Our target was the NYN domain-containing protein from Planktothrix.

Target sequence: MKTPTAVYWDVQNGKTSSSKIKHFYQGLIQTSDLLISNAYAYWKQEKKSFEQTLTDIKIDMINVLPGNNAADHRIIEDCNKHILSDQSKSIKTVVLTTGDGGFLPLVQKLKDSKVLVILIWMNNVAEELKNAVDYAYHIDEIDSLIPSFKLNQATPEKLDSPAMIPYTEN

Starting binder sequence: MPREDLSPEERARREALSREADEIHAVLSEGLNDLEMALEDILDEDPGLSEGERAEIERLMARIEALSKRLFRAYKRIKERLSR

A model of the two together, with the target as the first chain:
Amino acid sequence: MKTPTAVYWDVQNGKTSSSKIKHFYQGLIQTSDLLISNAYAYWKQEKKSFEQTLTDIKIDMINVLPGNNAADHRIIEDCNKHILSDQSKSIKTVVLTTGDGGFLPLVQKLKDSKVLVILIWMNNVAEELKNAVDYAYHIDEIDSLIPSFKLNQATPEKLDSPAMIPYTEN
Amino acid sequence: MPREDLSPEERARREALSREADEIHAVLSEGLNDLEMALEDILDEDPGLSEGERAEIERLMARIEALSKRLFRAYKRIKERLSR
């Protein structure tokens, strides 16, 4: 059973190749009910081929002004709207694709609201952020984790944990 | 679990080395990522590439991804040893 999931990608703090992004998103679609999939950047400065890739895999491109914290503020605002105040969505898992420690307060709010928080990081990650989330993965270890995404519930006899329900290969 | 017999000074040295490893990994990881993205840009933006040239570039990108995974595994081993 697939868990309702939202992905918030801070592109300025987590750029990687289209190949890695496609692979990551395909794994998420197989293991979760991906209801929100947002990427945050000043898209005027990004390459058109990169934008086309995101369009092809149906990632919503959210425009923010250039600057160190513009994406952070918009992600926090959107996550509060979508998850913490929007009762109709019932999102149970949030995936943050960032390394920025500025997301610590958001992580704490999400966990207080019983939302599972998964961190995907690429080059840098604040140690405090990595320690605060429920699960933290580097983008280069995702290949080895896709079949086992659901296994990190840490409940001994509970392989049907709602937050990270394993999927079955057909 | 941290080793209980390390002095505060030895533990501080290990933590400093661990932060240095973080910085080195970040720089190298970014470099490999930049190389892969630059090759991807060539595939996307150069209309003069033959099918053979495209395949060669794609193979090079795959080799870069494999190196990135090896780099992360080595980094992870270093972090684990320094945290004990």
């Amino acid at each position: 059973m697939k868990t309702p999931t939202a992905v918030y990608w801070d592109v300025q703090n987590g750029k990687t190749s289209s190949s890695k992004i496609k692979h990551f998103y395909q794994g998420l679609i197989q293991t979760s009910d991906l209801l929100i999939s947002n990427a945050y950047a000043y898209w005027k400065q990004e390459k058109k081929s990169f934008e086309q890739t995101l369009t092809d895999i149906k990632i919503d491109m959210i425009n923010v002004l250039p600057g160190n914290n513009a994406a952070d503020h918009r992600i926090i605002e959107d996550c509060n709207k979508h998850i913490l105040s929007d009762q109709s969505k019932s999102i149970k898992t949030v995936v943050l694709t960032t390394g920025d420690g500025g997301f610590l307060p958001l992580v704490q709010k999400l966990k207080d609201s019983k939302v599972l928080v998964i961190l995907i990081w690429m080059n840098n990650v604040a140690e405090e952020l990595k320690n605060a989330v429920d699960y933290a993965y580097h983008i280069d270890e995702i290949d080895s984790l896709i079949p086992s995404f659901k296994l990190n519930q840490a409940t001994p006899e509970k392989l049907d944990s709602p937050a990270m329900i394993p999927y079955t290969e057909n | 679990m941290p080793r209980e017999d390390l002095s505060p000074e030895e533990r501080a040295r290990r933590e400093a080395l661990s932060r240095e490893a973080d910085e080195i990994h970040a720089v190298l990881s970014e470099g490999l990522n930049d190389l892969e993205m630059a090759l991807e840009d060539i595939l996307d933006e150069d209309p003069g590439l033959s099918e053979g040239e495209r395949a060669e570039i794609e193979r090079l990108m795959a080799r870069i991804e494999a190196l990135s995974k090896r780099l992360f595994r080595a980094y992870k081993r270093i972090k684990e040893r320094l945290s004990r």

Every structure and binding outcome here was predicted by computer, and none was measured.

## Design 1

We began with K76->N, whose predicted outcome was no real change in binding. The binder's lysine had formed a salt bridge with target E141. The shorter, neutral asparagine found no lasting partner, and the binder shifted position. That bridge seemed dispensable, and we kept the parent sequence.

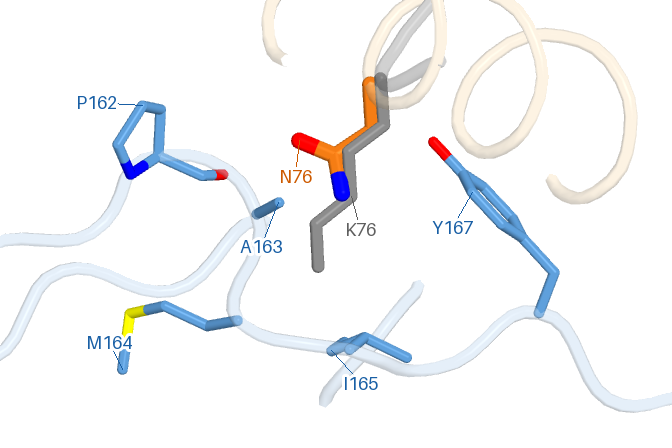
K76->N near target residues P162 to I165 and Y167, with the old binder overlaid on the new pose (old side chain gray, new orange, target blue). In every panel, a dashed line is a polar contact in that particular model; only those that persist from model to model count as bonds in the text.

## Design 2

With E40->D and K69->R, we expected binding far weaker than the parent sequence's. Binder E40 had rested against target S17 and S18, hydrogen-bonding to S18 and the backbone of S18 and S19. Aspartate, one carbon shorter, held only S18. Arginine stayed against target D140 but lost the lysine's salt bridge to D143. The binder also moved, and either mutation could have been responsible.

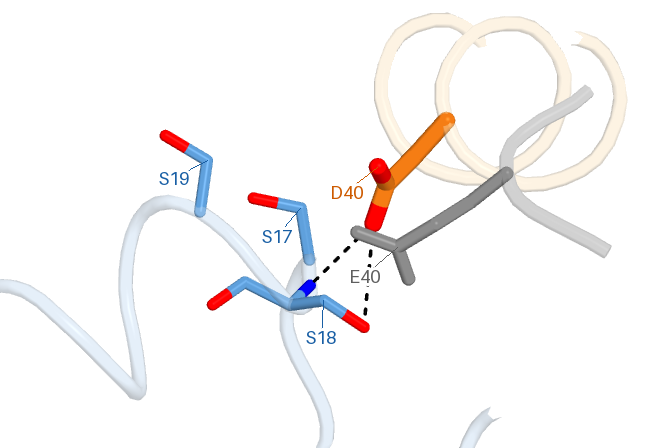
E40->D beside target S17, S18 and S19.

## Design 3

Next came E45->T with F72->Q, and the predicted verdict was a large loss. Binder E45 had only grazed the target. F72, on the second helix, had lain against target W121, H138 and E141, and glutamine traded W121 for D140. Binder S29 and S68 also lost hydrogen bonds. A polar side chain may have suited this partly aromatic patch poorly, though the pairing left that uncertain.

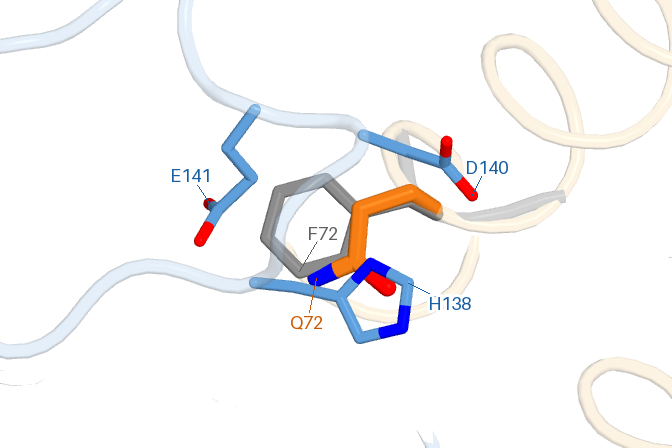
F72->Q with target H138, D140 and E141, the old binder overlaid on the new pose.

## Design 4

For H25->W, modelled binding worsened sharply. The histidine, on the binder's first helix, had leaned on target W121. Tryptophan instead touched target H138 and hydrogen-bonded to the backbone of N123. Perhaps the double ring was too bulky to settle against W121.

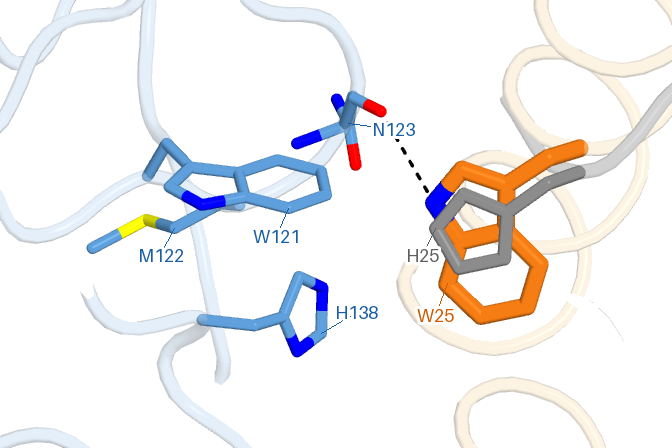
H25->W among target W121, M122, N123 and H138.

## Design 5

The computed outcome of E40->H with F72->T was a large loss. These mutations removed both the binder's hydrogen-bonding carboxylate and a ring that had met target W121 and H138. The variant could not be placed reliably, so we had no new contacts to interpret.

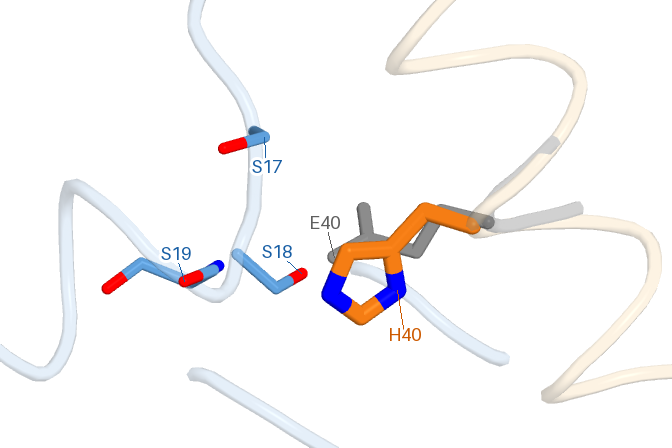
E40->H near target S17, S18 and S19, with the variant overlaid on the earlier pose.

## Design 6

For H25->F, we expected stronger binding than the parent sequence's. Phenylalanine kept the histidine's contact with target W121 and added H138. Elsewhere, binder Y75 came against W121, and binder E45 formed a salt bridge with target K47. A single nonpolar ring apparently fitted this aromatic surface well. This became the parent sequence.

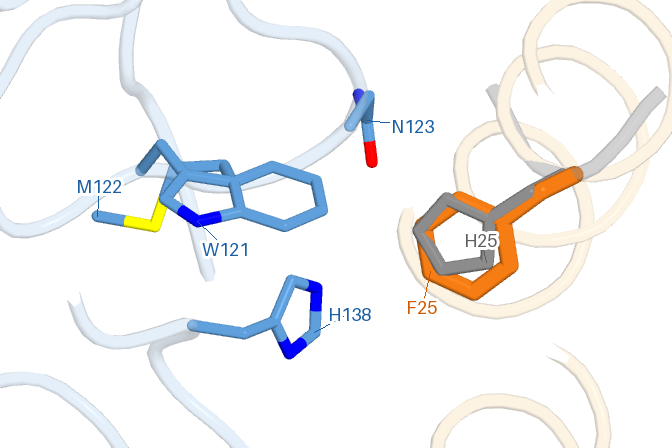
H25->F with target W121, M122, N123 and H138, the old binder overlaid on the new pose.

## Design 7

We then paired N33->L with E36->D, and the predicted verdict was a loss. Binder N33 had hydrogen-bonded to target T16 and the K15 backbone, whereas leucine simply lay along that loop. The shorter aspartate gave up E36's hydrogen bond to target S17. The binder slid, and its E40 lost part of its grip, which may have contributed.

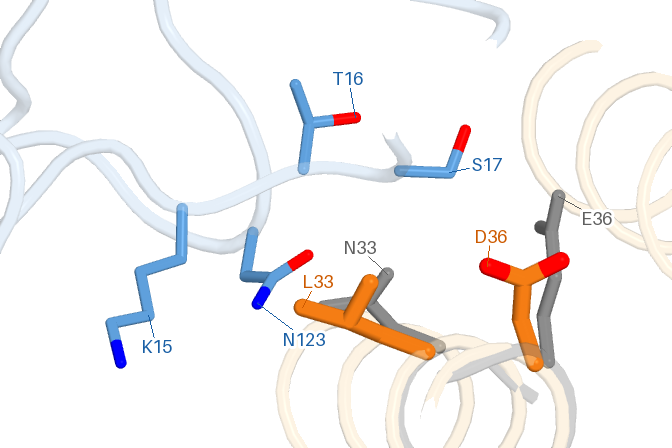
N33->L and E36->D near target K15, T16, S17 and N123, the old binder overlaid on the new pose.

## Design 8

With S68->Q, modelled binding held. The binder's serine had hydrogen-bonded to target K20 and D140, and glutamine kept only K20. A new salt bridge from binder E36 to K20 may have compensated. The parent sequence stayed.

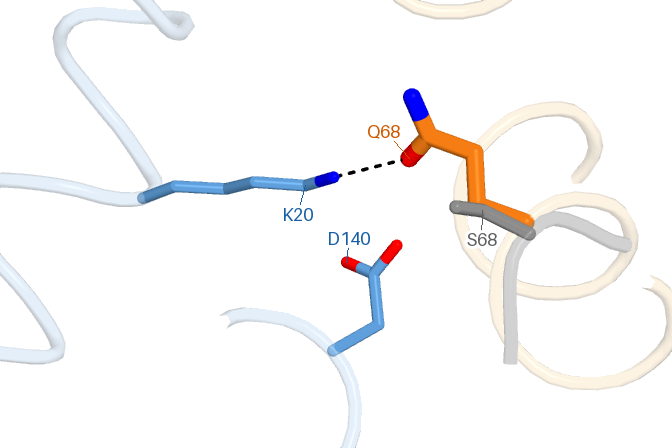
S68->Q beside target K20 and D140.

## Design 9

The predicted outcome of R19->K was essentially no change. This swap kept the positive charge on the binder's first helix, and neither side chain made lasting contact with the target.

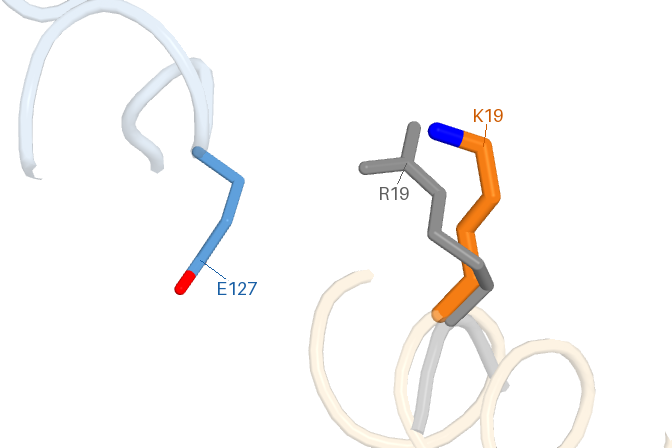
R19->K shown with target E127.

## Design 10

With N33->T and F72->M, we expected weaker binding than the parent sequence's. Threonine lost the asparagine's hydrogen bonds and only skimmed the target. Methionine kept target H138 and E141 but not W121, while binder S68 and K69 let go of target D140. We could not apportion the loss between the mutations.

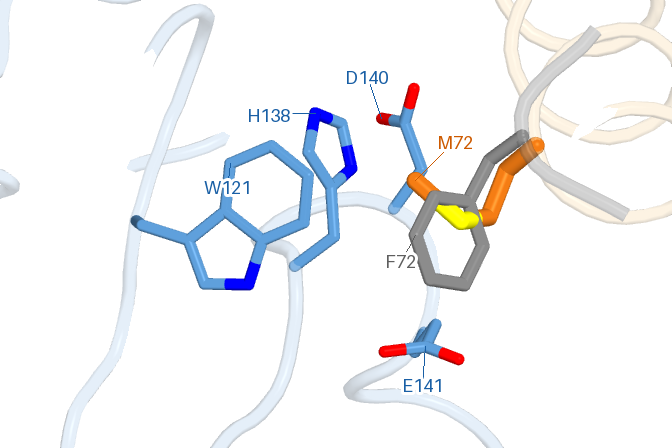
F72->M with target W121, H138, D140 and E141.

## Design 11

For D22->R with S68->F, the computed verdict was a large loss. Binder D22 had sat near the similarly charged target E127, so arginine might have eased a repulsion. Phenylalanine, meanwhile, put a bulky ring where serine had hydrogen-bonded to target K20 and D140. No trustworthy complex emerged to show which mattered.

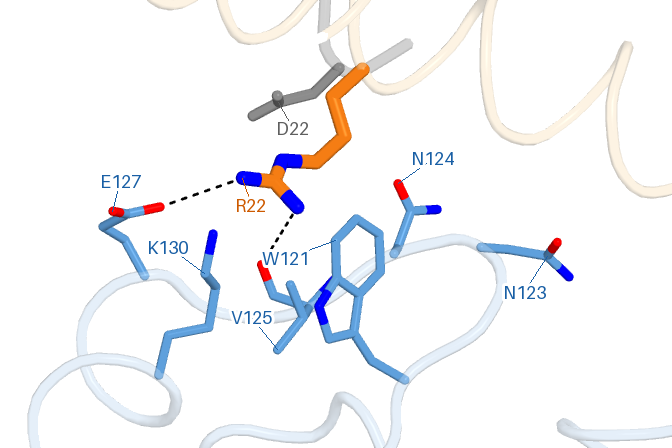
D22->R near target W121, N123, N124, E127 and K130.

## Design 12

With N33->T and D44->A, modelled binding improved. Threonine rested against target T16 without the asparagine's hydrogen bonds. Alanine gave up the aspartate's bond to target S49 and hardly reached it. The contacts did not explain the gain, though burying polar groups has a cost and alanine favors helices. Neither mutation was tested alone, and both entered the parent sequence.

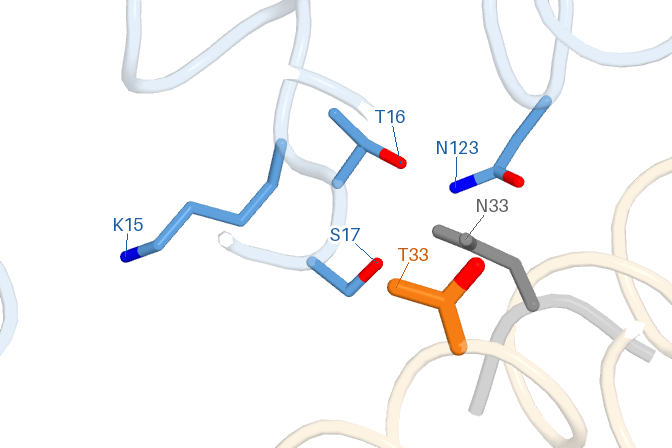
N33->T beside target K15, T16, S17 and N123.

## Design 13

The predicted outcome of F72->L was little change. Leucine kept target H138 and E141 but lost W121, and binder S68 lost its hydrogen bonds. So losing W121 contact from this position probably did not, by itself, explain the earlier setbacks. We kept phenylalanine.

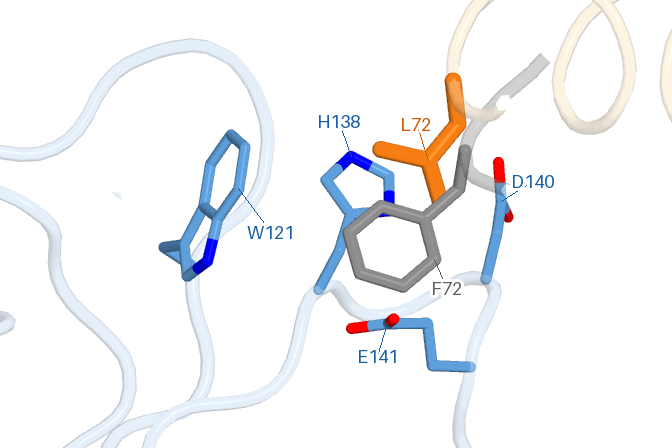
F72->L with target W121, H138, D140 and E141.

## Design 14

For E40->F, we expected binding far weaker than the parent sequence's. The ring touched target S18 and S49 but could not replace the glutamate's hydrogen bonds to S18 and S19. This lone mutation suggested that those bonds mattered, since a carboxylate suits the exposed backbone amides at the start of a helix.

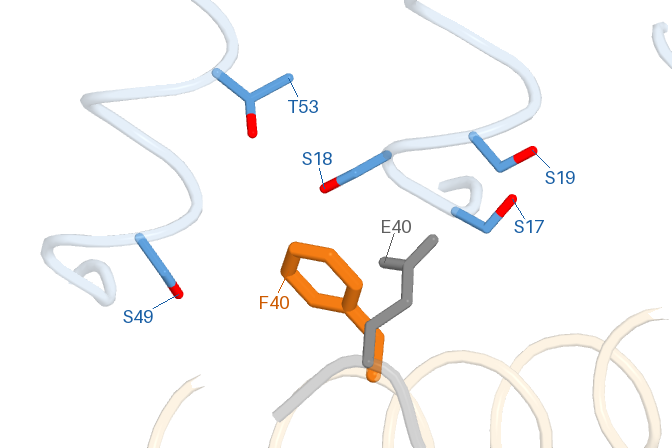
E40->F among target S17, S18, S19, S49 and T53.

## Design 15

We tried F25->V, and the predicted verdict was a large loss. Valine was apparently too short to reach target W121 and H138 as the ring had. Binder M37 also lost touch with target S17, and binder S68 with K20. Being nonpolar was seemingly not enough here.

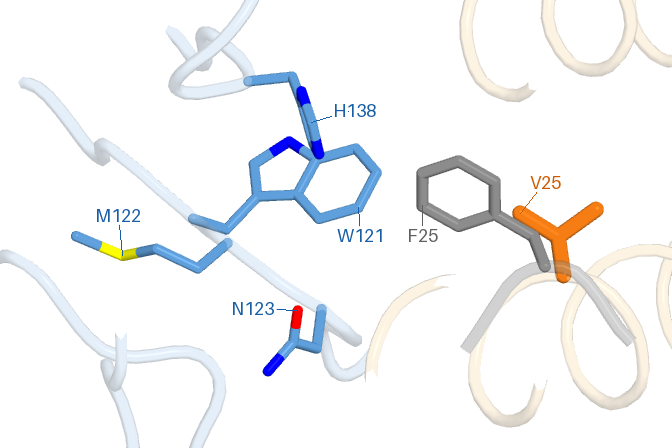
F25->V with target W121, M122, N123 and H138.

## Design 16

We revisited S68->Q in the newer parent sequence, and modelled binding held. Glutamine again kept the hydrogen bond to target K20 and dropped the one to D140, which appeared optional. Binder K69 also left D140, while binder E45 gained a hydrogen bond to target S49. Serine stayed.

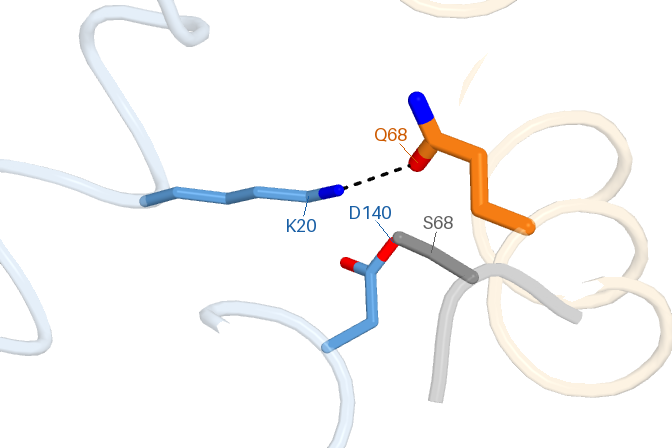
S68->Q beside target K20 and D140.

## Design 17

The computed outcome of F72->Y was no appreciable change. Tyrosine preserved the ring's contacts with target W121, H138 and E141 and added a hydrogen bond to E141. That bond may have only replaced one to water, and we did not adopt the mutation.

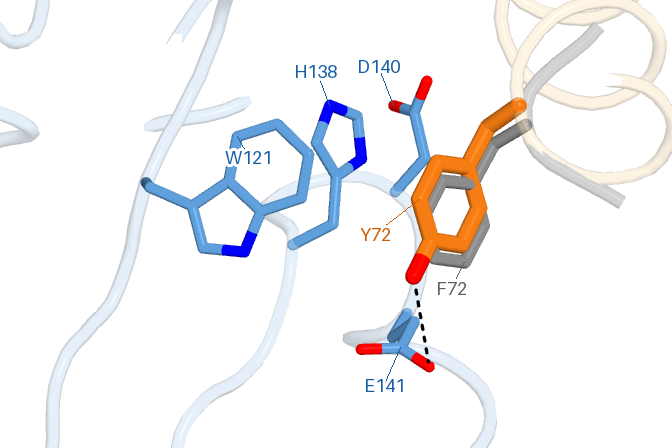
F72->Y with target W121, H138, D140 and E141.

## Design 18

For E30->K, we expected binding on par with the parent sequence's. Both side chains merely brushed the uncharged target N123, so reversing the charge probably had little to act on.

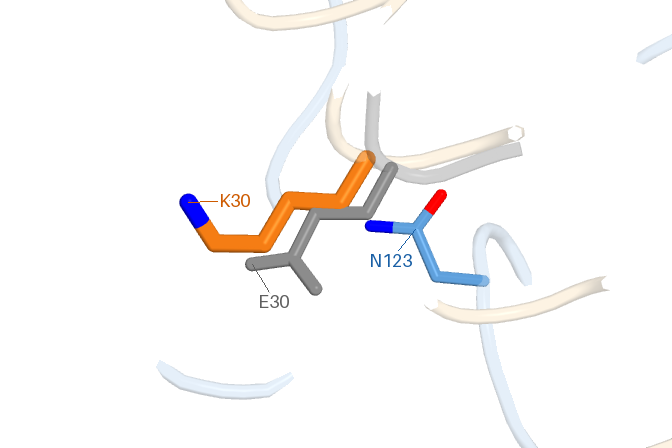
E30->K beside target N123.

## What this target wanted

The best sequence was Design 12, carrying H25->F, N33->T and D44->A. It had a confidently modelled interface and was predicted to bind far better than the start.

Final binder sequence: MPREDLSPEERARREALSREADEIFAVLSEGLTDLEMALEDILAEDPGLSEGERAEIERLMARIEALSKRLFRAYKRIKERLSR

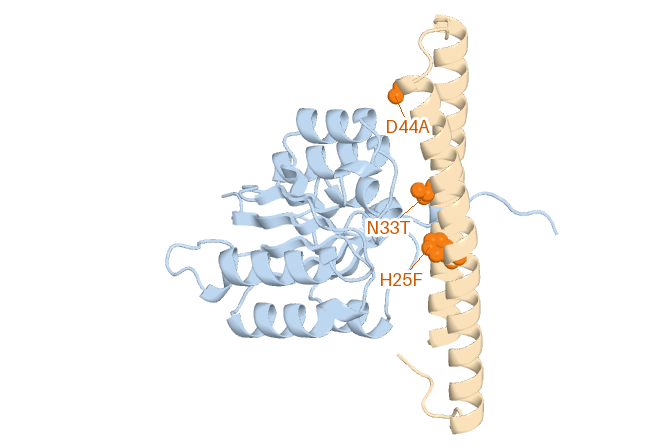
The final complex, with the target pale blue, the binder pale orange and the mutated side chains as orange spheres.

The predictions favored two anchors on the binder's first helix. Position 25 needed a single aromatic ring against target W121 and H138, with phenylalanine beating histidine, and both tryptophan and valine faring badly. Position 40 needed glutamate's reach and hydrogen bonds to target S18 and S19. Every design that replaced it fell sharply, although only phenylalanine was tested alone.

On the second helix, the predictions favored a sizeable hydrophobic side chain at binder position 72, where phenylalanine, tyrosine and leucine did about equally well. Glutamine, threonine and methionine appeared there only in losing pairs, so they warranted caution, as did phenylalanine at 68, where serine or glutamine served. Threonine at 33 and alanine at 44 were favored together.

Binder positions 19, 30 and 76 tolerated the swaps we tried. Extra hydrogen bonds did not reliably raise predicted affinity, and the clearest thing to avoid was disturbing the ring at 25 or the glutamate at 40.